# Tuning a nanobody against a Burkholderiaceae hydrolase

The target was a tannase/feruloyl esterase family alpha/beta hydrolase from Burkholderiaceae, possibly a single domain of it.

Target sequence: LVSLSKTIGAMNPDLSRFIARGGKLITMQGLADEVISPNQTIAYYDRLVARYGQERVDDFMRLYMAPGFQHGNGVFIPSVDLLGALDRWVSHDVSPETLLATDIVPATNGRTRPLCRYPAFPRYVGKGNVNRASSFVCAMS

Starting nanobody: QVQLVESGGGLVQAEGSLRLSCLVSGDRFESAELGWYRQAPGKQREFVARIRLSVSIKYADSVRGRFTISKDNSKKTLYLQMGSLQPEDTAVYYCRLNFFEVYWGQGTQVTVSS

Here is the predicted structure of the unmutated complex.
Amino acid sequence: LVSLSKTIGAMNPDLSRFIARGGKLITMQGLADEVISPNQTIAYYDRLVARYGQERVDDFMRLYMAPGFQHGNGVFIPSVDLLGALDRWVSHDVSPETLLATDIVPATNGRTRPLCRYPAFPRYVGKGNVNRASSFVCAMS
Amino acid sequence: QVQLVESGGGLVQAEGSLRLSCLVSGDRFESAELGWYRQAPGKQREFVARIRLSVSIKYADSVRGRFTISKDNSKKTLYLQMGSLQPEDTAVYYCRLNFFEVYWGQGTQVTVSS
Repeated sequence: LVSLSKTIGAMNPDLSRFIARGGKLITMQGLADEVISPNQTIAYYDRLVARYGQERVDDFMRLYMAPGFQHGNGVFIPSVDLLGALDRWVSHDVSPETLLATDIVPATNGRTRPLCRYPAFPRYVGKGNVNRASSFVCAMS
Repeated sequence: QVQLVESGGGLVQAEGSLRLSCLVSGDRFESAELGWYRQAPGKQREFVARIRLSVSIKYADSVRGRFTISKDNSKKTLYLQMGSLQPEDTAVYYCRLNFFEVYWGQGTQVTVSS
């Protein structure tokens, strides 16, 4: 675990071999994660964009910033079908744009949010049930 | 539920121009990844262009510099302006929307004669 944290923070942005093999990467980063800073994840993503350009990064990597993840109090704990999304991308060329996050905290009774591709974030449209992903869009501002 | 309706296809001479439109129902238009794909007879469907959040645009190499993708959020319409058309651009062109899942239109035929 400590090794993984150090590796992520210092990860080499040279993914050329991974890309040449057709690799796909989906990354989900918690905004309240105390082990891996969201800023470190964003910085790594920015280094990839600087190296390959946004268009090319969009072809092999999607970054998602999850709502707060914290010890036992009022937090959203996302359950997301990342393996299904990755399988569809690799096997059928269906890249993930927006994923569905379901809160597994029992008191929220399965509330949902869209998990938006960074740098977009979920924005309530002003109508509909705030506990359902259908009431949100992904927006830049 | 999302529905996509393409229009604007037809017959055009080589070096001509055509503009395709795709009218999209629902509230997902602005935040979705939108794109155009095409399928020539006997070939697999291939990527043409995509646009995301009005700022992230990609083109297939075969159309770069000749085609322009754009969208109008108020009309919920995706466009493909096709210029300098060649016979190899002949295909059925499909509109695609991706948000939680992918939706396709029924396609519009583009035929480029020499």

The site combined an acidic helical patch (target Glu55, Asp58, Asp59), a loop and strand (target Ser95 to Leu100), and nearby target Pro114, Arg117, Cys138 and Met140. Residues not labelled as the target's belong to the nanobody, which is numbered sequentially rather than by an antibody scheme. All structures and binding effects here were computed, not measured.

## Round 1: F99A + F100Y

Predicted binding improved with F99A + F100Y, and this became the working design. In CDR3, Ala99 gave up packing against target Thr98 and Cys138 but kept the backbone hydrogen bond to the former. Tyr100, like phenylalanine, lay against target Thr98, Leu99, Leu100 and Pro114. Glu33 gained salt bridges to target Arg62 and Arg117, which may explain the benefit.

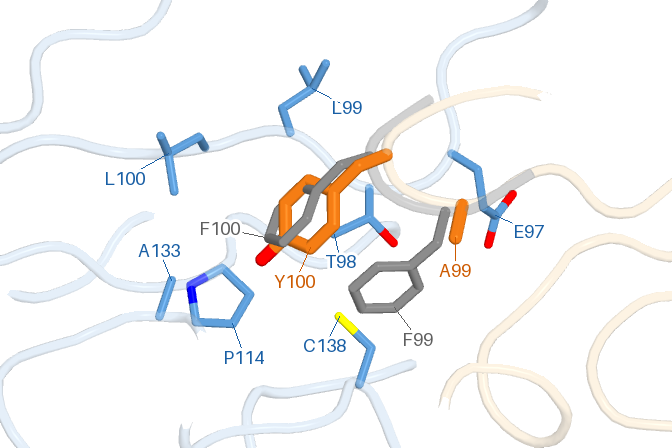
F99A + F100Y near target Thr98, Leu100 and Cys138, with old side chains gray, new ones orange and target residues blue. Dashes in these pictures mark polar contacts in a single prediction; some don't hold up in repeat predictions, and the text doesn't count them.

## Round 2: E33S + R52L

E33S + R52L was expected to hurt badly. No reliable bound arrangement emerged. Serine could not replace the salt bridges of Glu33 in CDR1, nor leucine the one from Arg52 in CDR2 to target Glu97. Either loss could have mattered.

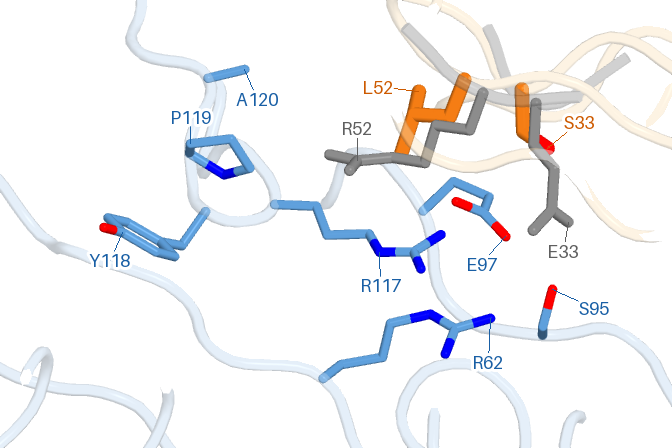
E33S + R52L beside target Arg62, Glu97 and Arg117.

## Round 3: R50K + Y100H

With R50K + Y100H, predicted binding fell sharply, and the nanobody could not be placed confidently. Arg50 in CDR2 had paired with target Asp59; lysine keeps the charge but offers fewer hydrogen-bonding options. Histidine, smaller and more polar than tyrosine, may have suited the target's leucines poorly.

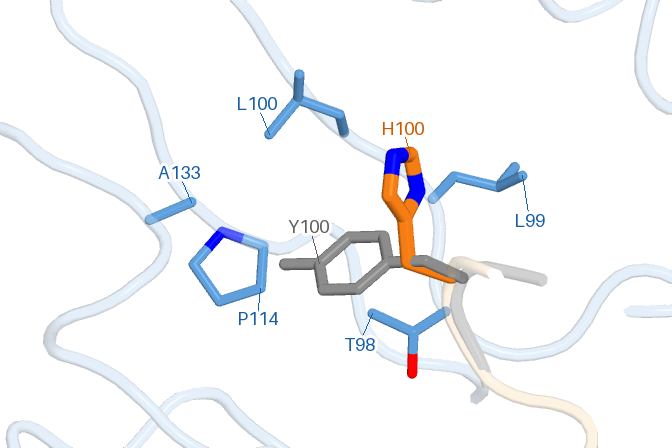
Y100H beside target Thr98, Leu99, Leu100 and Pro114.

## Round 4: L53F + Y100A

L53F + Y100A reduced predicted binding. Phe53 in CDR2 still met target Met140 and traded target Pro119 for Ala120. Ala100 reached only target Thr98, leaving the neighbouring hydrophobic surface uncovered, the likelier cause of the decline.

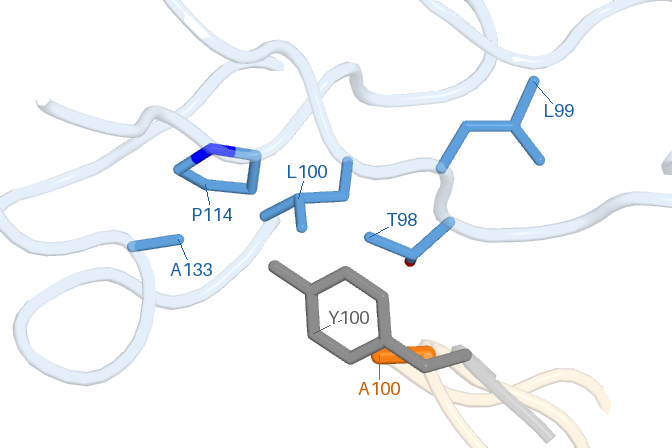
Y100A facing target Thr98, Leu99, Leu100 and Pro114.

## Round 5: S56R + Y100F

The S56R + Y100F pair was expected to hurt. Ser56 in CDR2 had hydrogen-bonded to target Asp58, whereas arginine, despite its complementary charge, rested against target Gln54 instead. Phe100 preserved the ring's packing, so the lost bond was a plausible cost.

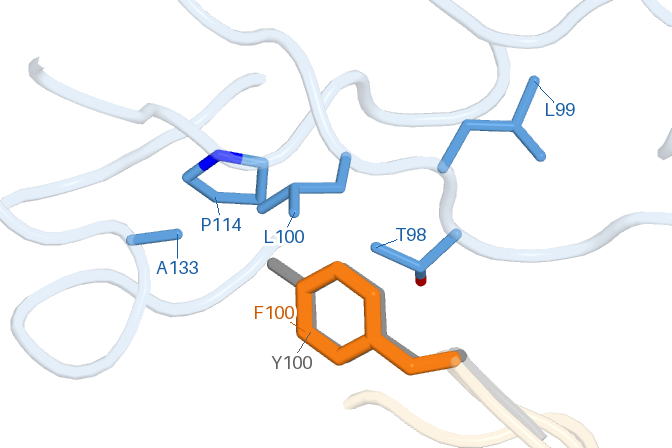
Y100F alongside target Thr98, Leu100 and Pro114.

## Round 6: L53F + S54T

L53F + S54T was expected to help, and both mutations entered the working design. Phe53 again moved from target Pro119 to Ala120 while holding target Met140, whose flexible, sulfur-containing side chain suits aromatic rings. Neither serine nor threonine at 54 touched the target consistently. That pointed toward Phe53, though an indirect contribution from Thr54 remained possible.

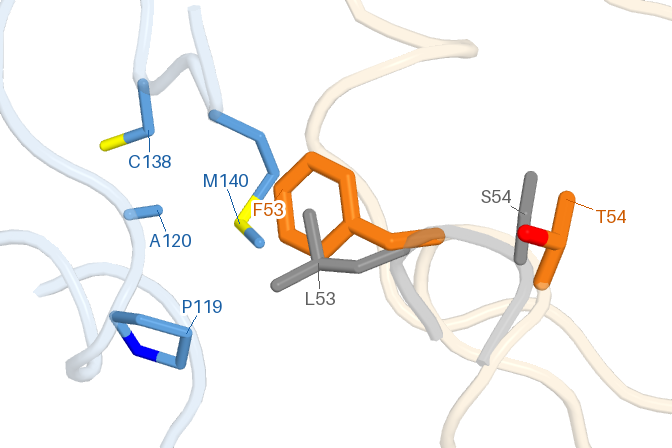
L53F + S54T near target Pro119, Ala120 and Met140.

## Round 7: F53I + Y100H

Predicted binding was greatly reduced by F53I + Y100H. The modelled complex was too uncertain to read. The pair replaced the ring on target Ala120 and Met140 and altered the one on the target's leucines. Histidine at 100 had also accompanied the collapse in round 3, making it a suspect.

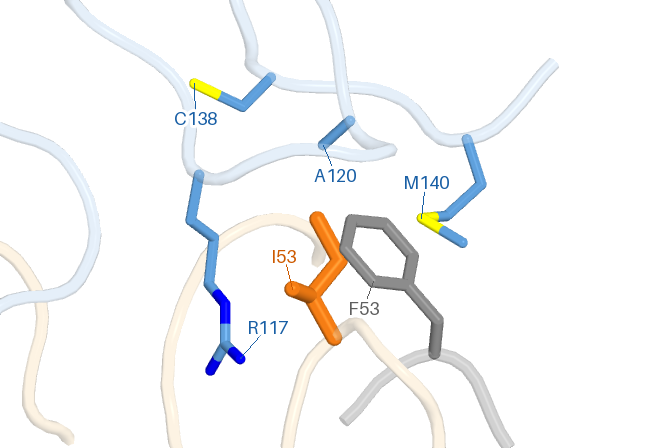
F53I near target Ala120 and Met140.

## Round 8: R52W + Y100F

R52W + Y100F left predicted binding essentially unchanged, and the working design stayed. Trp52 exchanged arginine's salt bridge to target Glu97 for a hydrogen bond and spread onto target Pro119, Ala120 and Met140. Phe100 added target Pro114. However, hydrogen bonds from position 52 to the target Arg117 backbone and from Ala99 to target Thr98 disappeared, so gains and losses may have cancelled.

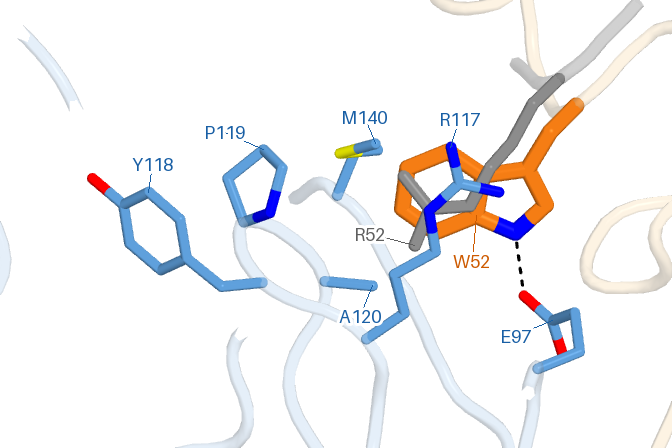
R52W among target Glu97, Arg117, Pro119 and Met140.

## Round 9: S31L + S56Y

S31L + S56Y lowered predicted binding. In CDR1, Leu31 extended serine's contact with target Cys138 to target Thr98, Pro114 and Val137. Tyr56 touched target Gln54 and Met140 but lost the bond to target Asp58. Glu33 and Arg52 also lost polar links to target Arg117. The extra packing apparently did not compensate.

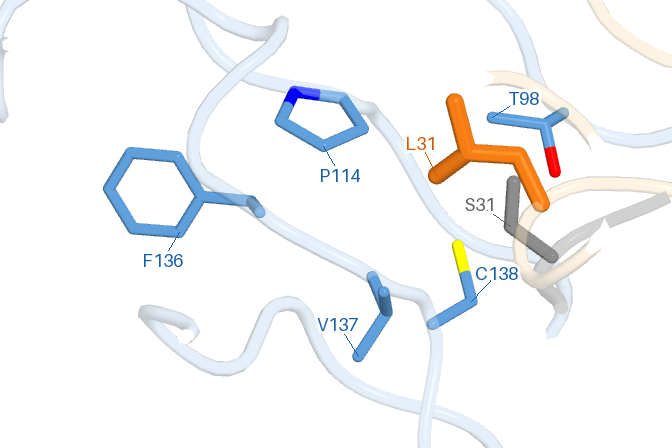
S31L near target Thr98, Val137 and Cys138, with the old binder laid onto the new pose.

## Round 10: Y59N + N98V

Y59N + N98V was expected to hurt considerably. Position 59 in CDR2 only grazed target Glu55 before and after. Asn98 in CDR3 had hydrogen-bonded to the backbone of target Ser95, which valine's side chain cannot do; Val98 leaned on target Glu97 instead. The missing bond was the clearest loss.

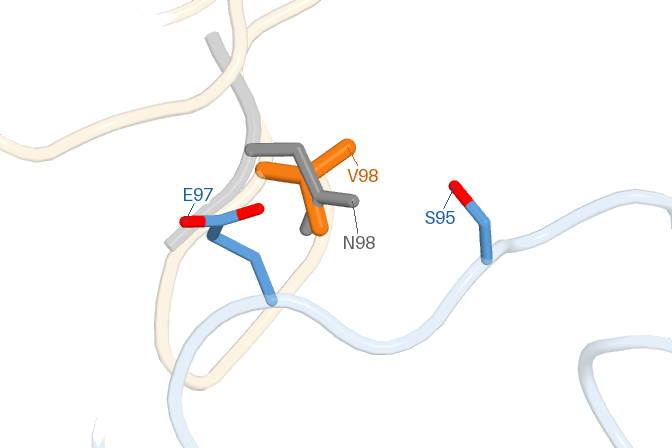
N98V next to target Ser95 and Glu97.

## Round 11: A99V + Y100W

A large drop in predicted binding followed A99V + Y100W. Val99 retained the backbone bond to target Thr98, while Trp100 kept tyrosine's partners and added target Pro114 and Ala133. The contacts did not explain the drop, although the extra bulk may have strained CDR3.

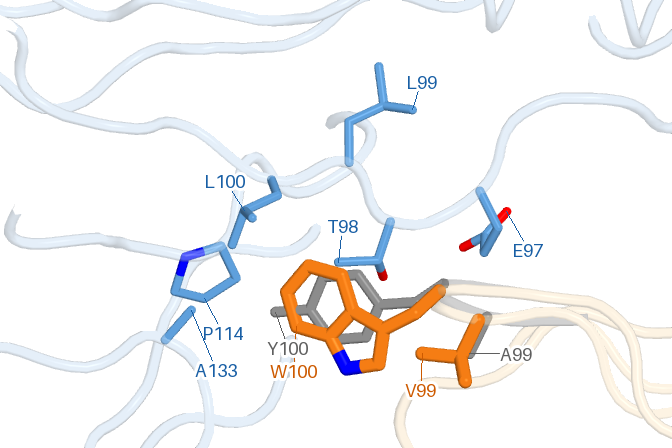
A99V + Y100W near target Thr98, Leu100, Pro114 and Ala133.

## Round 12: R28Y + R52Y

R28Y + R52Y improved predicted binding and was carried forward in the working design. Position 28 in CDR1 had no lasting target contact either way. Tyr52 gave up the salt bridge to target Glu97 but still lay against target Arg117 and hydrogen-bonded to its backbone. Replacing a neighbouring positive charge with a ring may have eased repulsion, although Tyr28's share was not separated. Val102 also gained packing against target Val94.

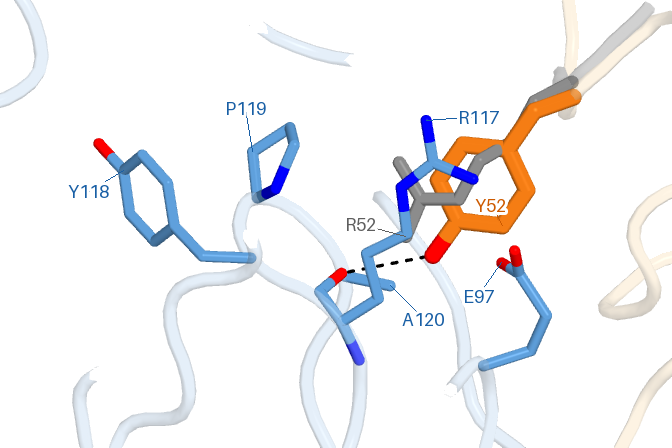
R52Y beside target Glu97 and Arg117.

## Round 13: S56L + Y59F

Predicted binding was much reduced with S56L + Y59F. Leu56 touched target Gln54 and, like the earlier replacements there, forfeited the hydrogen bond to target Asp58. Phe59 remained at the edge of target Glu55. The small hydroxyl at 56 again seemed useful.

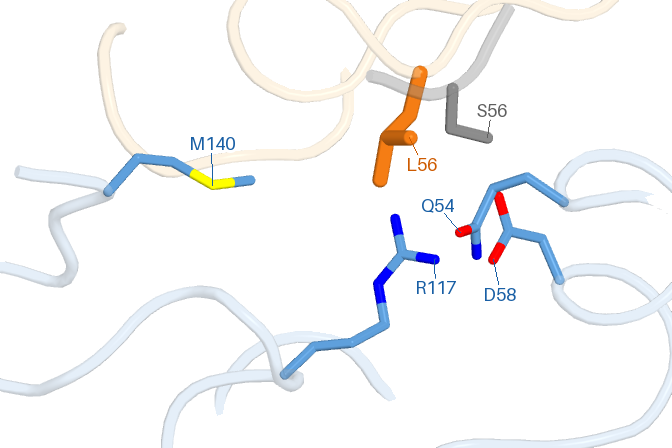
S56L near target Gln54 and Asp58.

## Round 14: I57L + Y59Q

I57L + Y59Q was expected to hurt. Both CDR2 positions merely brushed target Glu55 before and after, but Lys58 between them lost its packing against target Asp59. The mutations may have disturbed local structure, which would also implicate position 59 in rounds 10 and 13.

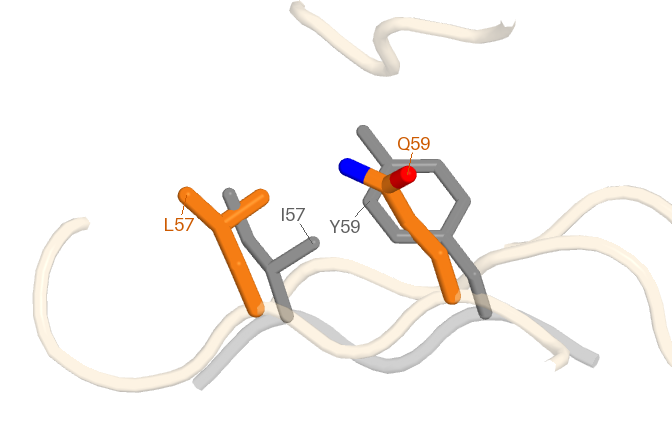
I57L + Y59Q, with no target residue close enough to be drawn.

## Round 15: N98I + Y100F

N98I + Y100F cut predicted binding steeply. Ile98 lay against target Val94 and Glu97 without asparagine's bond to target Ser95. Phe100 kept tyrosine's contacts and added target Pro114. Since Y100F had been tolerated alongside R52W, position 98 was the likelier cause.

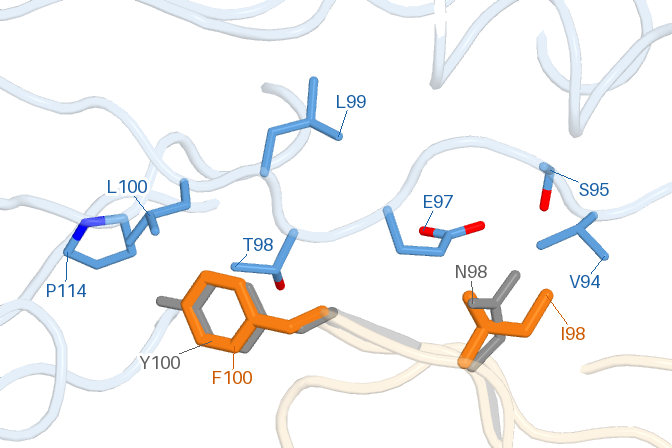
N98I + Y100F near target Val94, Ser95, Glu97 and Leu100.

## Round 16: N98A + Y100I

N98A + Y100I was expected to hurt severely. Ala98 lost the bond to target Ser95 and scarcely reached target Glu97. Ile100 met target Thr98 and Pro114 but neither leucine. Ala99's backbone bond and Glu33's salt bridge to target Arg62 also vanished, suggesting wider disruption.

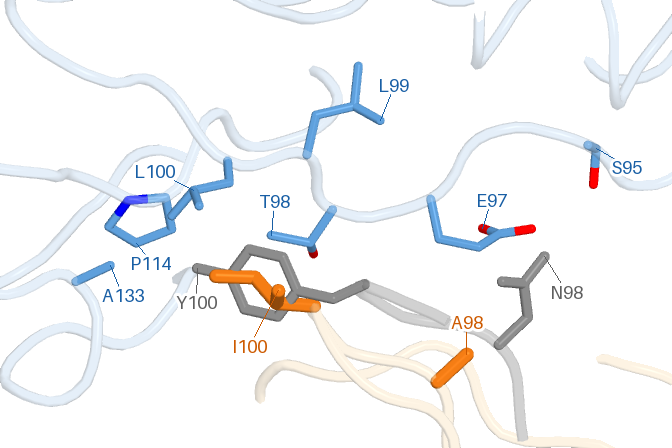
N98A + Y100I near target Ser95, Thr98, Leu100 and Pro114.

## What this target wants

The best design came from round 12 and carried R28Y + R52Y + L53F + S54T + F99A + F100Y. Its interface was modelled confidently, and its predicted binding was greatly improved over the start.

Final nanobody: QVQLVESGGGLVQAEGSLRLSCLVSGDYFESAELGWYRQAPGKQREFVARIYFTVSIKYADSVRGRFTISKDNSKKTLYLQMGSLQPEDTAVYYCRLNAYEVYWGQGTQVTVSS

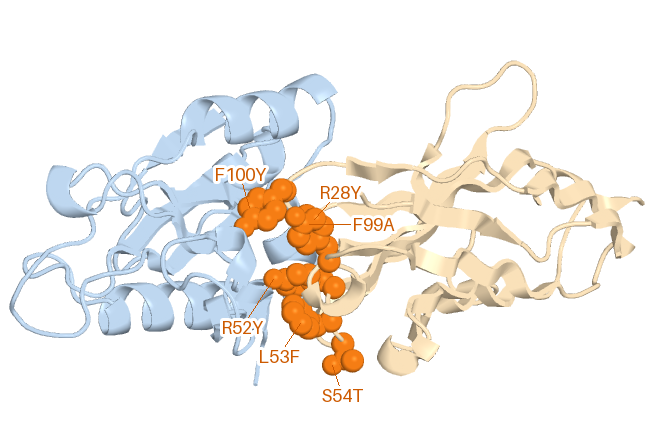
The final complex, with the target pale blue, the nanobody pale orange and side chains that differ from the start as orange spheres.

Because mutations came in pairs, single-position preferences remained inferences. The predictions favored aromatic rings at three places: Tyr52 on target Arg117, Phe53 on target Ala120 and Met140, and Tyr100 on target Thr98, Leu99 and Leu100. Alanine sufficed at 99, where the bond came from the backbone.

They also favored keeping the polar anchors: Ser56 to target Asp58, Asn98 to the target Ser95 backbone, and Glu33 to target Arg62 and Arg117. Positively charged Arg50, Lys58 and framework Arg64 matched target Asp59 and Glu55.

The predictions argued against bulky residues at 56, nonpolar ones at 98, replacing Tyr59, and histidine, tryptophan or aliphatic residues at 100. Extra packing generally failed to improve predicted binding when it came at the cost of a polar anchor.